# An antibody Fv against a glutamate-rich face of an HMA domain

A glutamate lay in a loop just beyond a helix of the target, a bacterial HMA domain-containing protein. Its side chain offered a charged tip for hydrogen bonds and a short nonpolar stem for packing.

Target sequence: MAKDTFSIPNISCGHCVNTIKNELSELEGIKSVEGSPEAKTVDVEWEAPANFDKIKDTLKEINFPAA

Starting antibody Fv: VH: QVQLVQSGAEVKKPGASVKVSCKGSGYNFKYYRIHWVRQAPGQRLEWIGEIHPRKGEIYYNQKFKGRVTLTVDISASTAYMELSSLRSEDTAVYYCARGGSGYLLRSIMMVWGQGTLVTVSS VL: DVVMTQSPLSLPVTPGEPASISCRSSQSLLDSNGRSRLNWYLQKPGQSPQLLIYGASNRASGVPDRFSGSGSGTDFTLKISRVEAEDVGVYYCMQSVQTPYTFGQGTKVEIK

That glutamate was target E28, on a surface that also included the helical residues E23, E26, K60, E61 and I62 and the loop residue N63. Numbering is sequential along each chain and follows no antibody scheme. Every structure here was predicted, and every outcome was computed from those models rather than measured. Each variant was made from, and compared with, the best design so far, called the template.

## The heavy-chain loops

Heavy-chain R106G, in CDR-H3, was disfavored by the calculation. Neither the starting design nor this variant could be placed reliably on the target, so any explanation was tentative. Losing a positive charge may have weakened the predicted attraction to an acidic surface, or glycine may have loosened the loop.

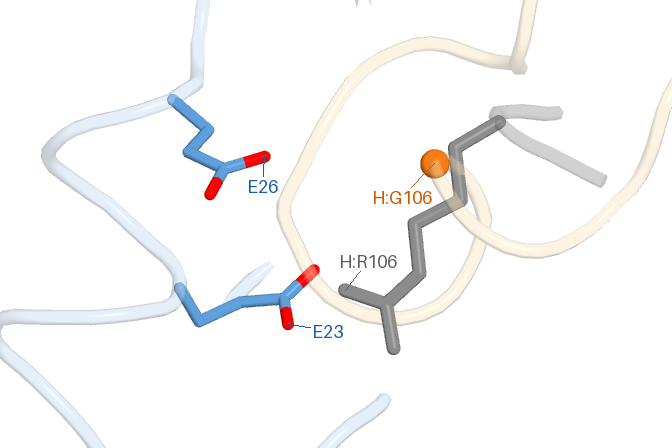
Heavy-chain R106G is shown near target E23 and E26, with the old side chain gray, the new one orange and target residues blue. In every panel, a dashed line is a polar contact in that particular model; the text follows the consensus of the predictions, so the two can differ.

The calculation disfavored heavy-chain Y31V, in CDR-H1. A large aromatic side chain gave way to a small branched one, but there was no dependable model of the complex to show why that mattered.

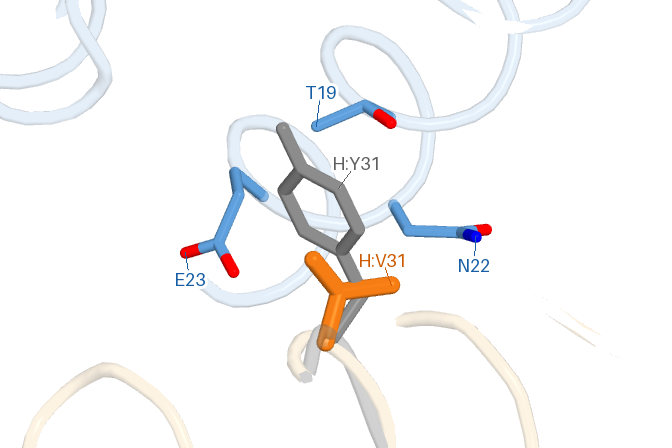
Heavy-chain Y31V appears with target T19, N22 and E23, the old binder laid onto the new pose.

Pairing heavy-chain Y31F with K55R, in CDR-H2, was also disfavored. One edit kept the ring while dropping its hydroxyl, and the other kept the positive charge. The docking remained uncertain, and neither edit could be singled out.

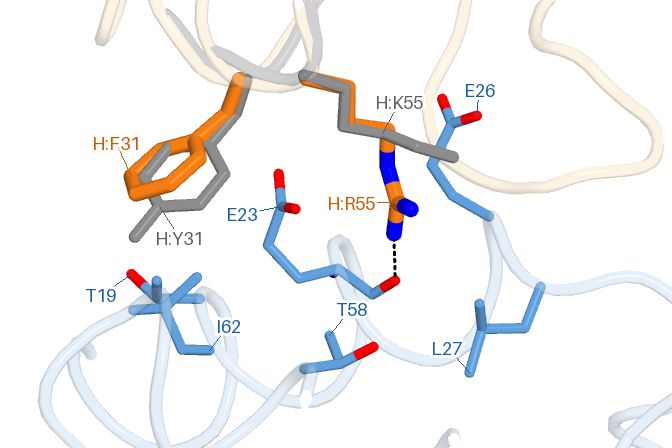
Heavy-chain Y31F and K55R appear with target residues including E23, E26 and I62, the old binder laid onto the new pose.

Heavy-chain N28D in CDR-H1, together with light-chain S32N in CDR-L1, left the calculation essentially indifferent. The added carboxylate and amide did not settle how the Fv met the target, and neither was kept.

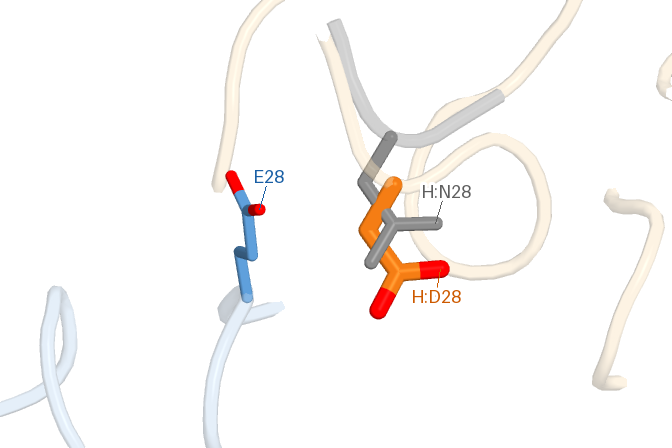
Heavy-chain N28D is drawn beside target E28.

Heavy-chain Y31I was disfavored, again without trustworthy contacts. Taken with the valine result, this suggested that a beta-branched aliphatic side chain was a poor substitute for tyrosine in the starting design.

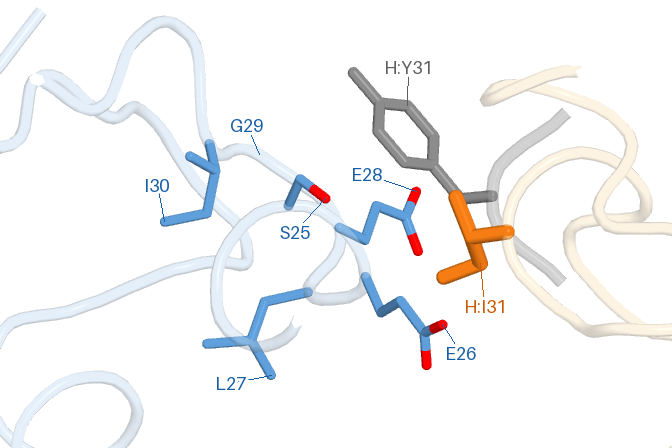
Heavy-chain Y31I is shown with target S25 through I30.

Combining heavy-chain K55R with S101R, in CDR-H3, gave a variant that the calculation disfavored. Its placement was unresolved too. Extra positive charge was apparently not enough, even against so many glutamates, and the starting design remained the template.

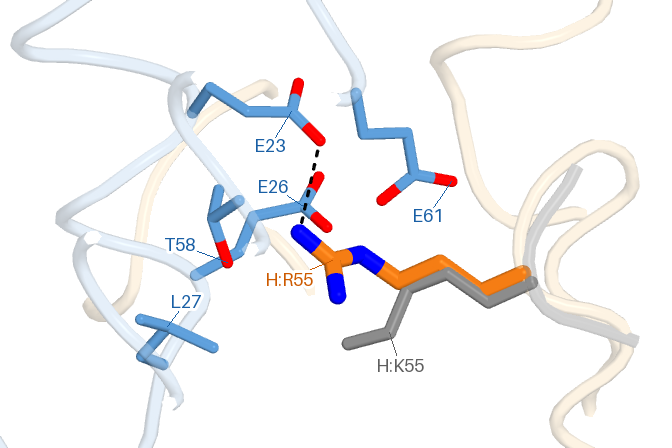
Heavy-chain K55R appears with target residues including E23, E26 and E61, the old binder laid onto the new pose.

Heavy-chain I108A, in CDR-H3, was favored by the calculation and became the template. The complex could now be modelled with confidence, although the alanine made no consistent contact with the target. The benefit was presumably indirect: a smaller side chain may have let the loop adopt a more suitable shape.

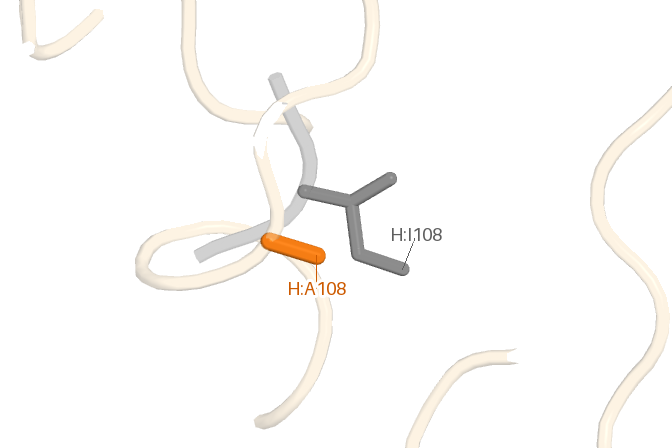
Heavy-chain I108A is shown with no target residue close enough to draw.

## CDR-H1 and target E28

The calculation strongly disfavored heavy-chain N28L combined with E57D, in CDR-H2. In the template, heavy-chain N28 had rested against target E28 and hydrogen-bonded to it, while heavy-chain E57 lay near the like charge of target E26. The variant had no reliable placement. Leucine's side chain could not supply that hydrogen bond, and aspartate kept the negative charge on a shorter arm, so either edit may have contributed.

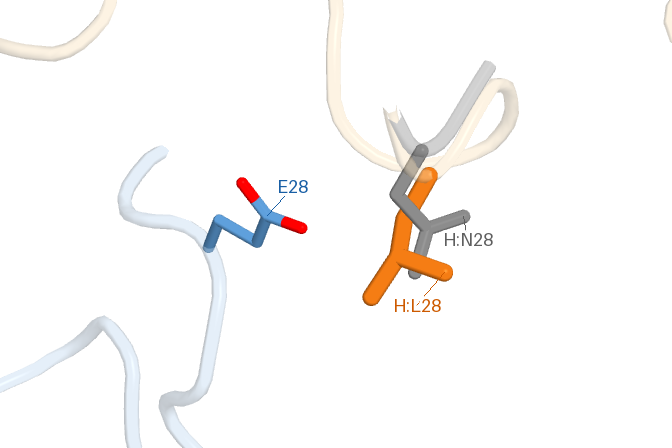
Heavy-chain N28L is drawn beside target E28.

Heavy-chain Y31N and Y32N were disfavored as a pair. Both tyrosines had lain against target E28, and Y32 had also hydrogen-bonded to it. The new N31 touched that glutamate and formed its own hydrogen bond, but N32 had no lasting contact.

Elsewhere, heavy-chain K30 gained a salt bridge to target E28, and heavy-chain R54 gained packing against it and a hydrogen bond to the backbone of target E26. Light-chain R35 lost its bond to the backbone of target K60. The gains apparently did not repay the losses, and the template stood.

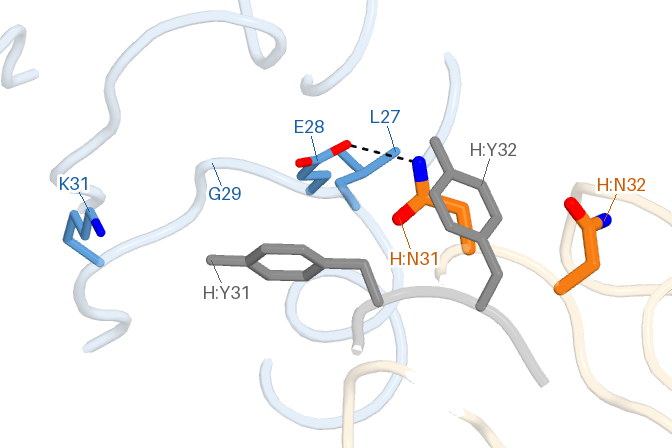
Heavy-chain Y31N and Y32N are shown with target L27, E28, G29 and K31.

Heavy-chain N28D with Y31M was favored, and both edits were carried forward. Both positions still packed against target E28, although the aspartate gave up a hydrogen bond and brought a like charge close to it. The backbone of heavy-chain S101 gained a hydrogen bond to target K54. Flexible, unbranched methionine may have fitted where valine and isoleucine had not, but the template had changed since those variants, and neither edit was tested alone.

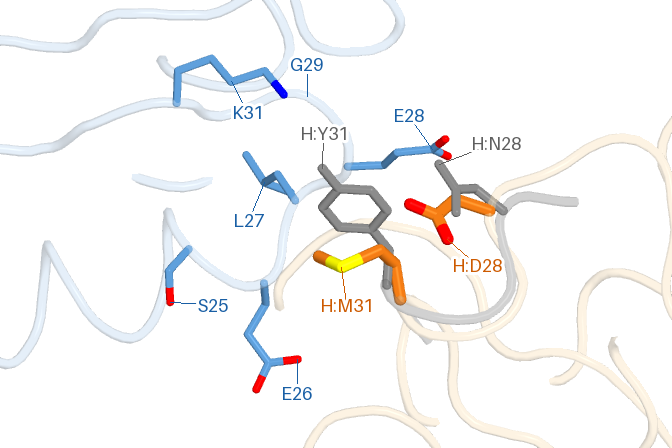
Heavy-chain N28D and Y31M are shown with target S25 through G29 and K31.

## CDR-H2, CDR-H3 and their neighbors

Heavy-chain R54Q, in CDR-H2, was strongly disfavored by the calculation. The arginine had only grazed target S25 and E26, yet with glutamine the docking became uncertain. Such slight contacts did not explain so large an effect, though longer-range attraction to the acidic surface might have played a part.

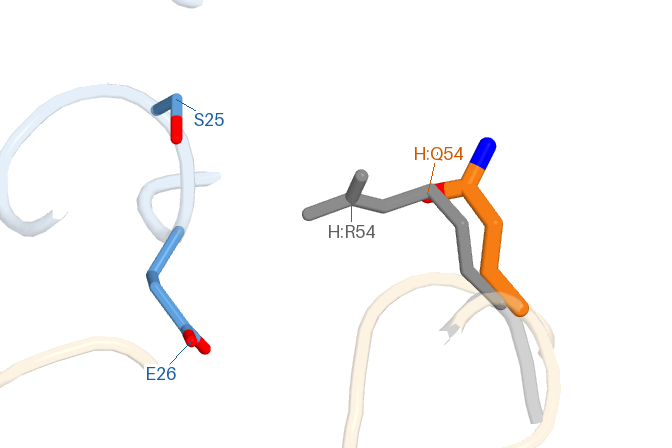
Heavy-chain R54Q appears with target S25 and E26, the variant laid onto the earlier design's pose.

The calculation heavily disfavored heavy-chain L104A, in CDR-H3. The leucine had leaned on target E61 while its backbone hydrogen-bonded to the same residue, and the variant yielded no convincing complex. Since alanine retained the backbone groups, leucine's nonpolar bulk probably mattered, whether by covering the glutamate's stem or by holding the loop in position.

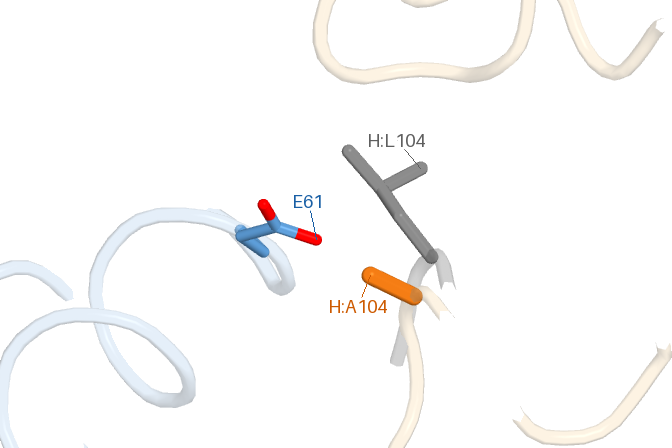
Heavy-chain L104A is drawn beside target E61.

Heavy-chain Y32H in CDR-H1, joined by M110D in CDR-H3, was strongly favored and gave the new template. Histidine kept the hydrogen bond to target E28 without tyrosine's packing, and heavy-chain S101 gained a hydrogen bond to that glutamate's backbone. Heavy-chain position 110 had no persistent target contact before or after. The smaller ring may have allowed a closer approach, or the aspartate may have reshaped CDR-H3, but their contributions could not be separated.

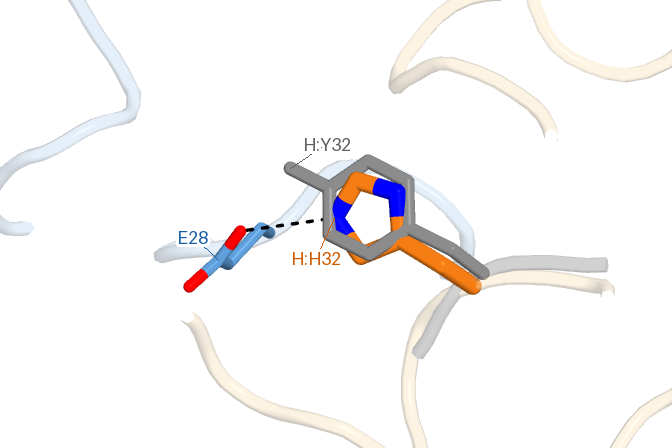
Heavy-chain Y32H is drawn beside target E28.

## CDR-H3 and CDR-L1 around target E61

Heavy-chain S101A with light-chain R35L, in CDR-L1, was sharply disfavored. Alanine lost serine's hydrogen bond to the backbone of target E28 and only brushed target L27. Leucine preserved the arginine's packing against target E61, but not its hydrogen bonds to target N63 and the backbones of K60 and E61. Packing alone seemed unable to replace these polar links, although the cost of each edit was unknown.

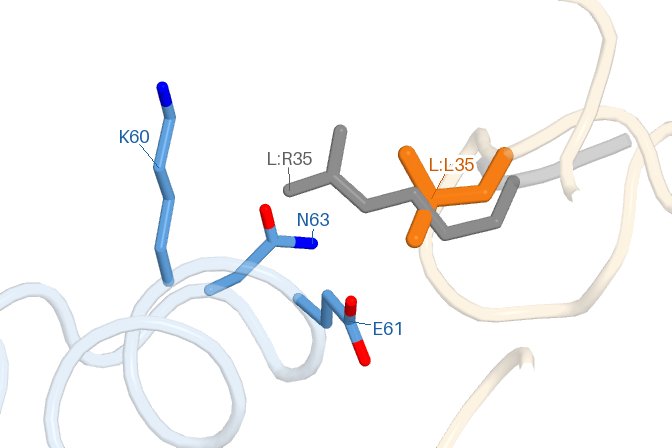
Light-chain R35L is shown with target K60, E61 and N63.

The calculation strongly disfavored the CDR-H3 pair of heavy-chain S101H and Y103R. The serine had bonded to the backbone of target E28, and the tyrosine had nestled against target E23, E61 and I62. Afterward, the Fv had no well-defined position. Histidine may have been too bulky for the serine's place, and arginine, despite its complementary charge, may have lacked the ring's broad packing surface.

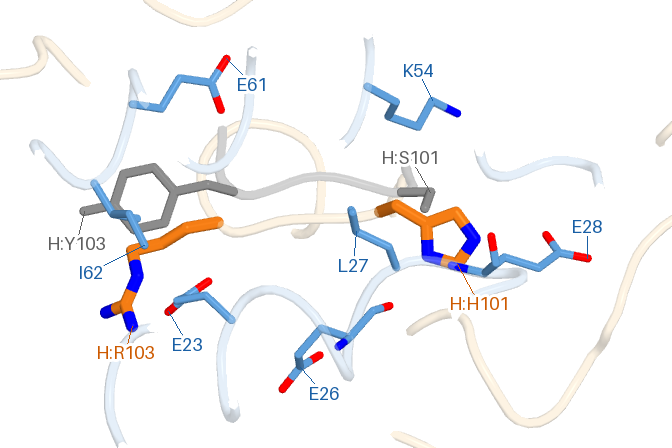
Heavy-chain S101H and Y103R appear with target residues including E23, E28, E61 and I62, the variant laid onto the earlier design's pose.

A variant carrying heavy-chain Y103K and light-chain N33Q was likewise heavily disfavored, and its contacts could not be assigned reliably. It removed the same ring and lengthened a CDR-L1 asparagine that had touched target I62 and bonded through its own backbone to target N63. Both cationic replacements of the tyrosine were consistent with a preference for aromatic packing, but each came with a second edit.

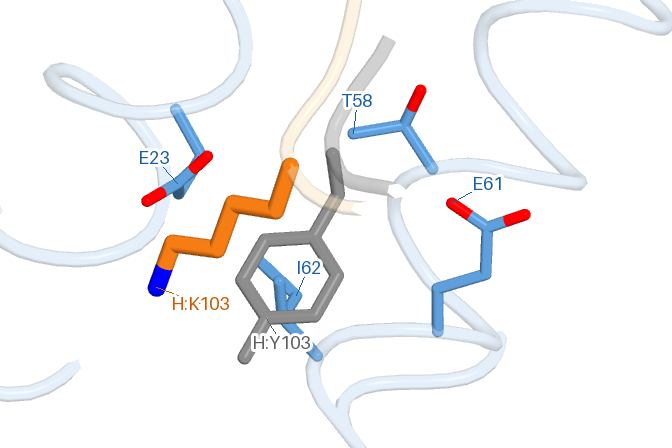
Heavy-chain Y103K appears with target E23, T58, E61 and I62, the variant laid onto the earlier design's pose.

## CDR-H1 along target S25 to E28

Heavy-chain D28Y together with M31R was strongly disfavored by the calculation. Tyrosine kept the aspartate's packing and backbone hydrogen bond to target E28 while removing the like charge. Methionine had lain against target E26 in this template, whereas arginine hydrogen-bonded to the backbone of target S25. The lost packing may have mattered, but the contacts did not fully explain why a seemingly better charge match fared so poorly.

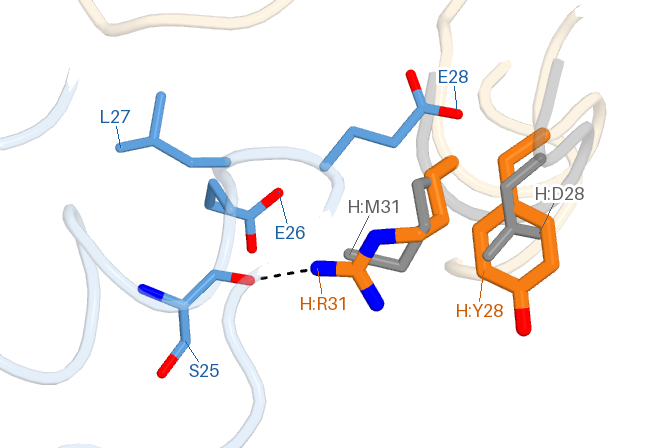
Heavy-chain D28Y and M31R are shown with target S25 through E28.

## The whole interface

The best design carried heavy-chain N28D, Y31M, Y32H, I108A and M110D with an unchanged light chain, and the calculation strongly favored it over the start.

Final sequence: VH: QVQLVQSGAEVKKPGASVKVSCKGSGYDFKMHRIHWVRQAPGQRLEWIGEIHPRKGEIYYNQKFKGRVTLTVDISASTAYMELSSLRSEDTAVYYCARGGSGYLLRSAMDVWGQGTLVTVSS VL: DVVMTQSPLSLPVTPGEPASISCRSSQSLLDSNGRSRLNWYLQKPGQSPQLLIYGASNRASGVPDRFSGSGSGTDFTLKISRVEAEDVGVYYCMQSVQTPYTFGQGTKVEIK

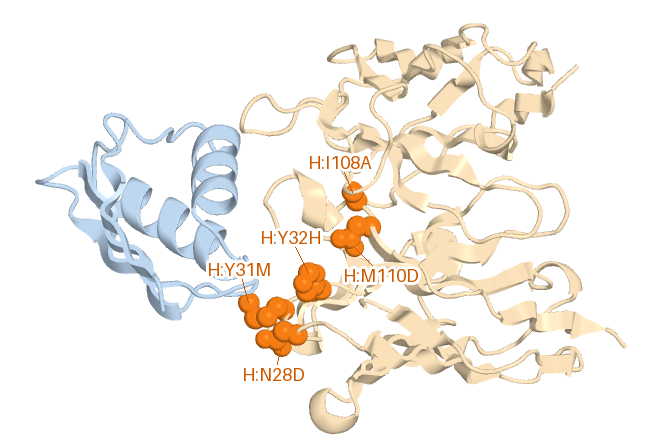
The final complex is shown with the target pale blue, the binder pale orange and the side chains that differ from the start as orange spheres.

The predictions favored a binder that met the target's glutamates with both polar groups and packing. In the final model, heavy-chain R33 and K55 formed salt bridges with target E26, and heavy-chain R106 formed one with target E23. Arginine was also preferred to glutamine at heavy-chain position 54. Target E28 was held by compact hydrogen-bonding partners, heavy-chain H32 and S101, and by the backbone of heavy-chain D28, while the flexible heavy-chain M31 covered target E26.

Around target E61 and I62, the predictions favored aromatic heavy-chain Y103 and bulky aliphatic L104. Beside them, the short light-chain N33 and the long hydrogen-bond donor R35 secured the stretch from target K60 to N63. Away from direct contact, alanine was preferred to isoleucine at heavy-chain position 108.

The calculation disfavored variants that removed the CDR-H3 packing residues, put nonpolar side chains in place of hydrogen-bonding ones, or introduced positive charge at heavy-chain positions 31, 101 or 103. Most of those edits came in pairs, so the cautions applied more firmly to the combinations than to any single residue.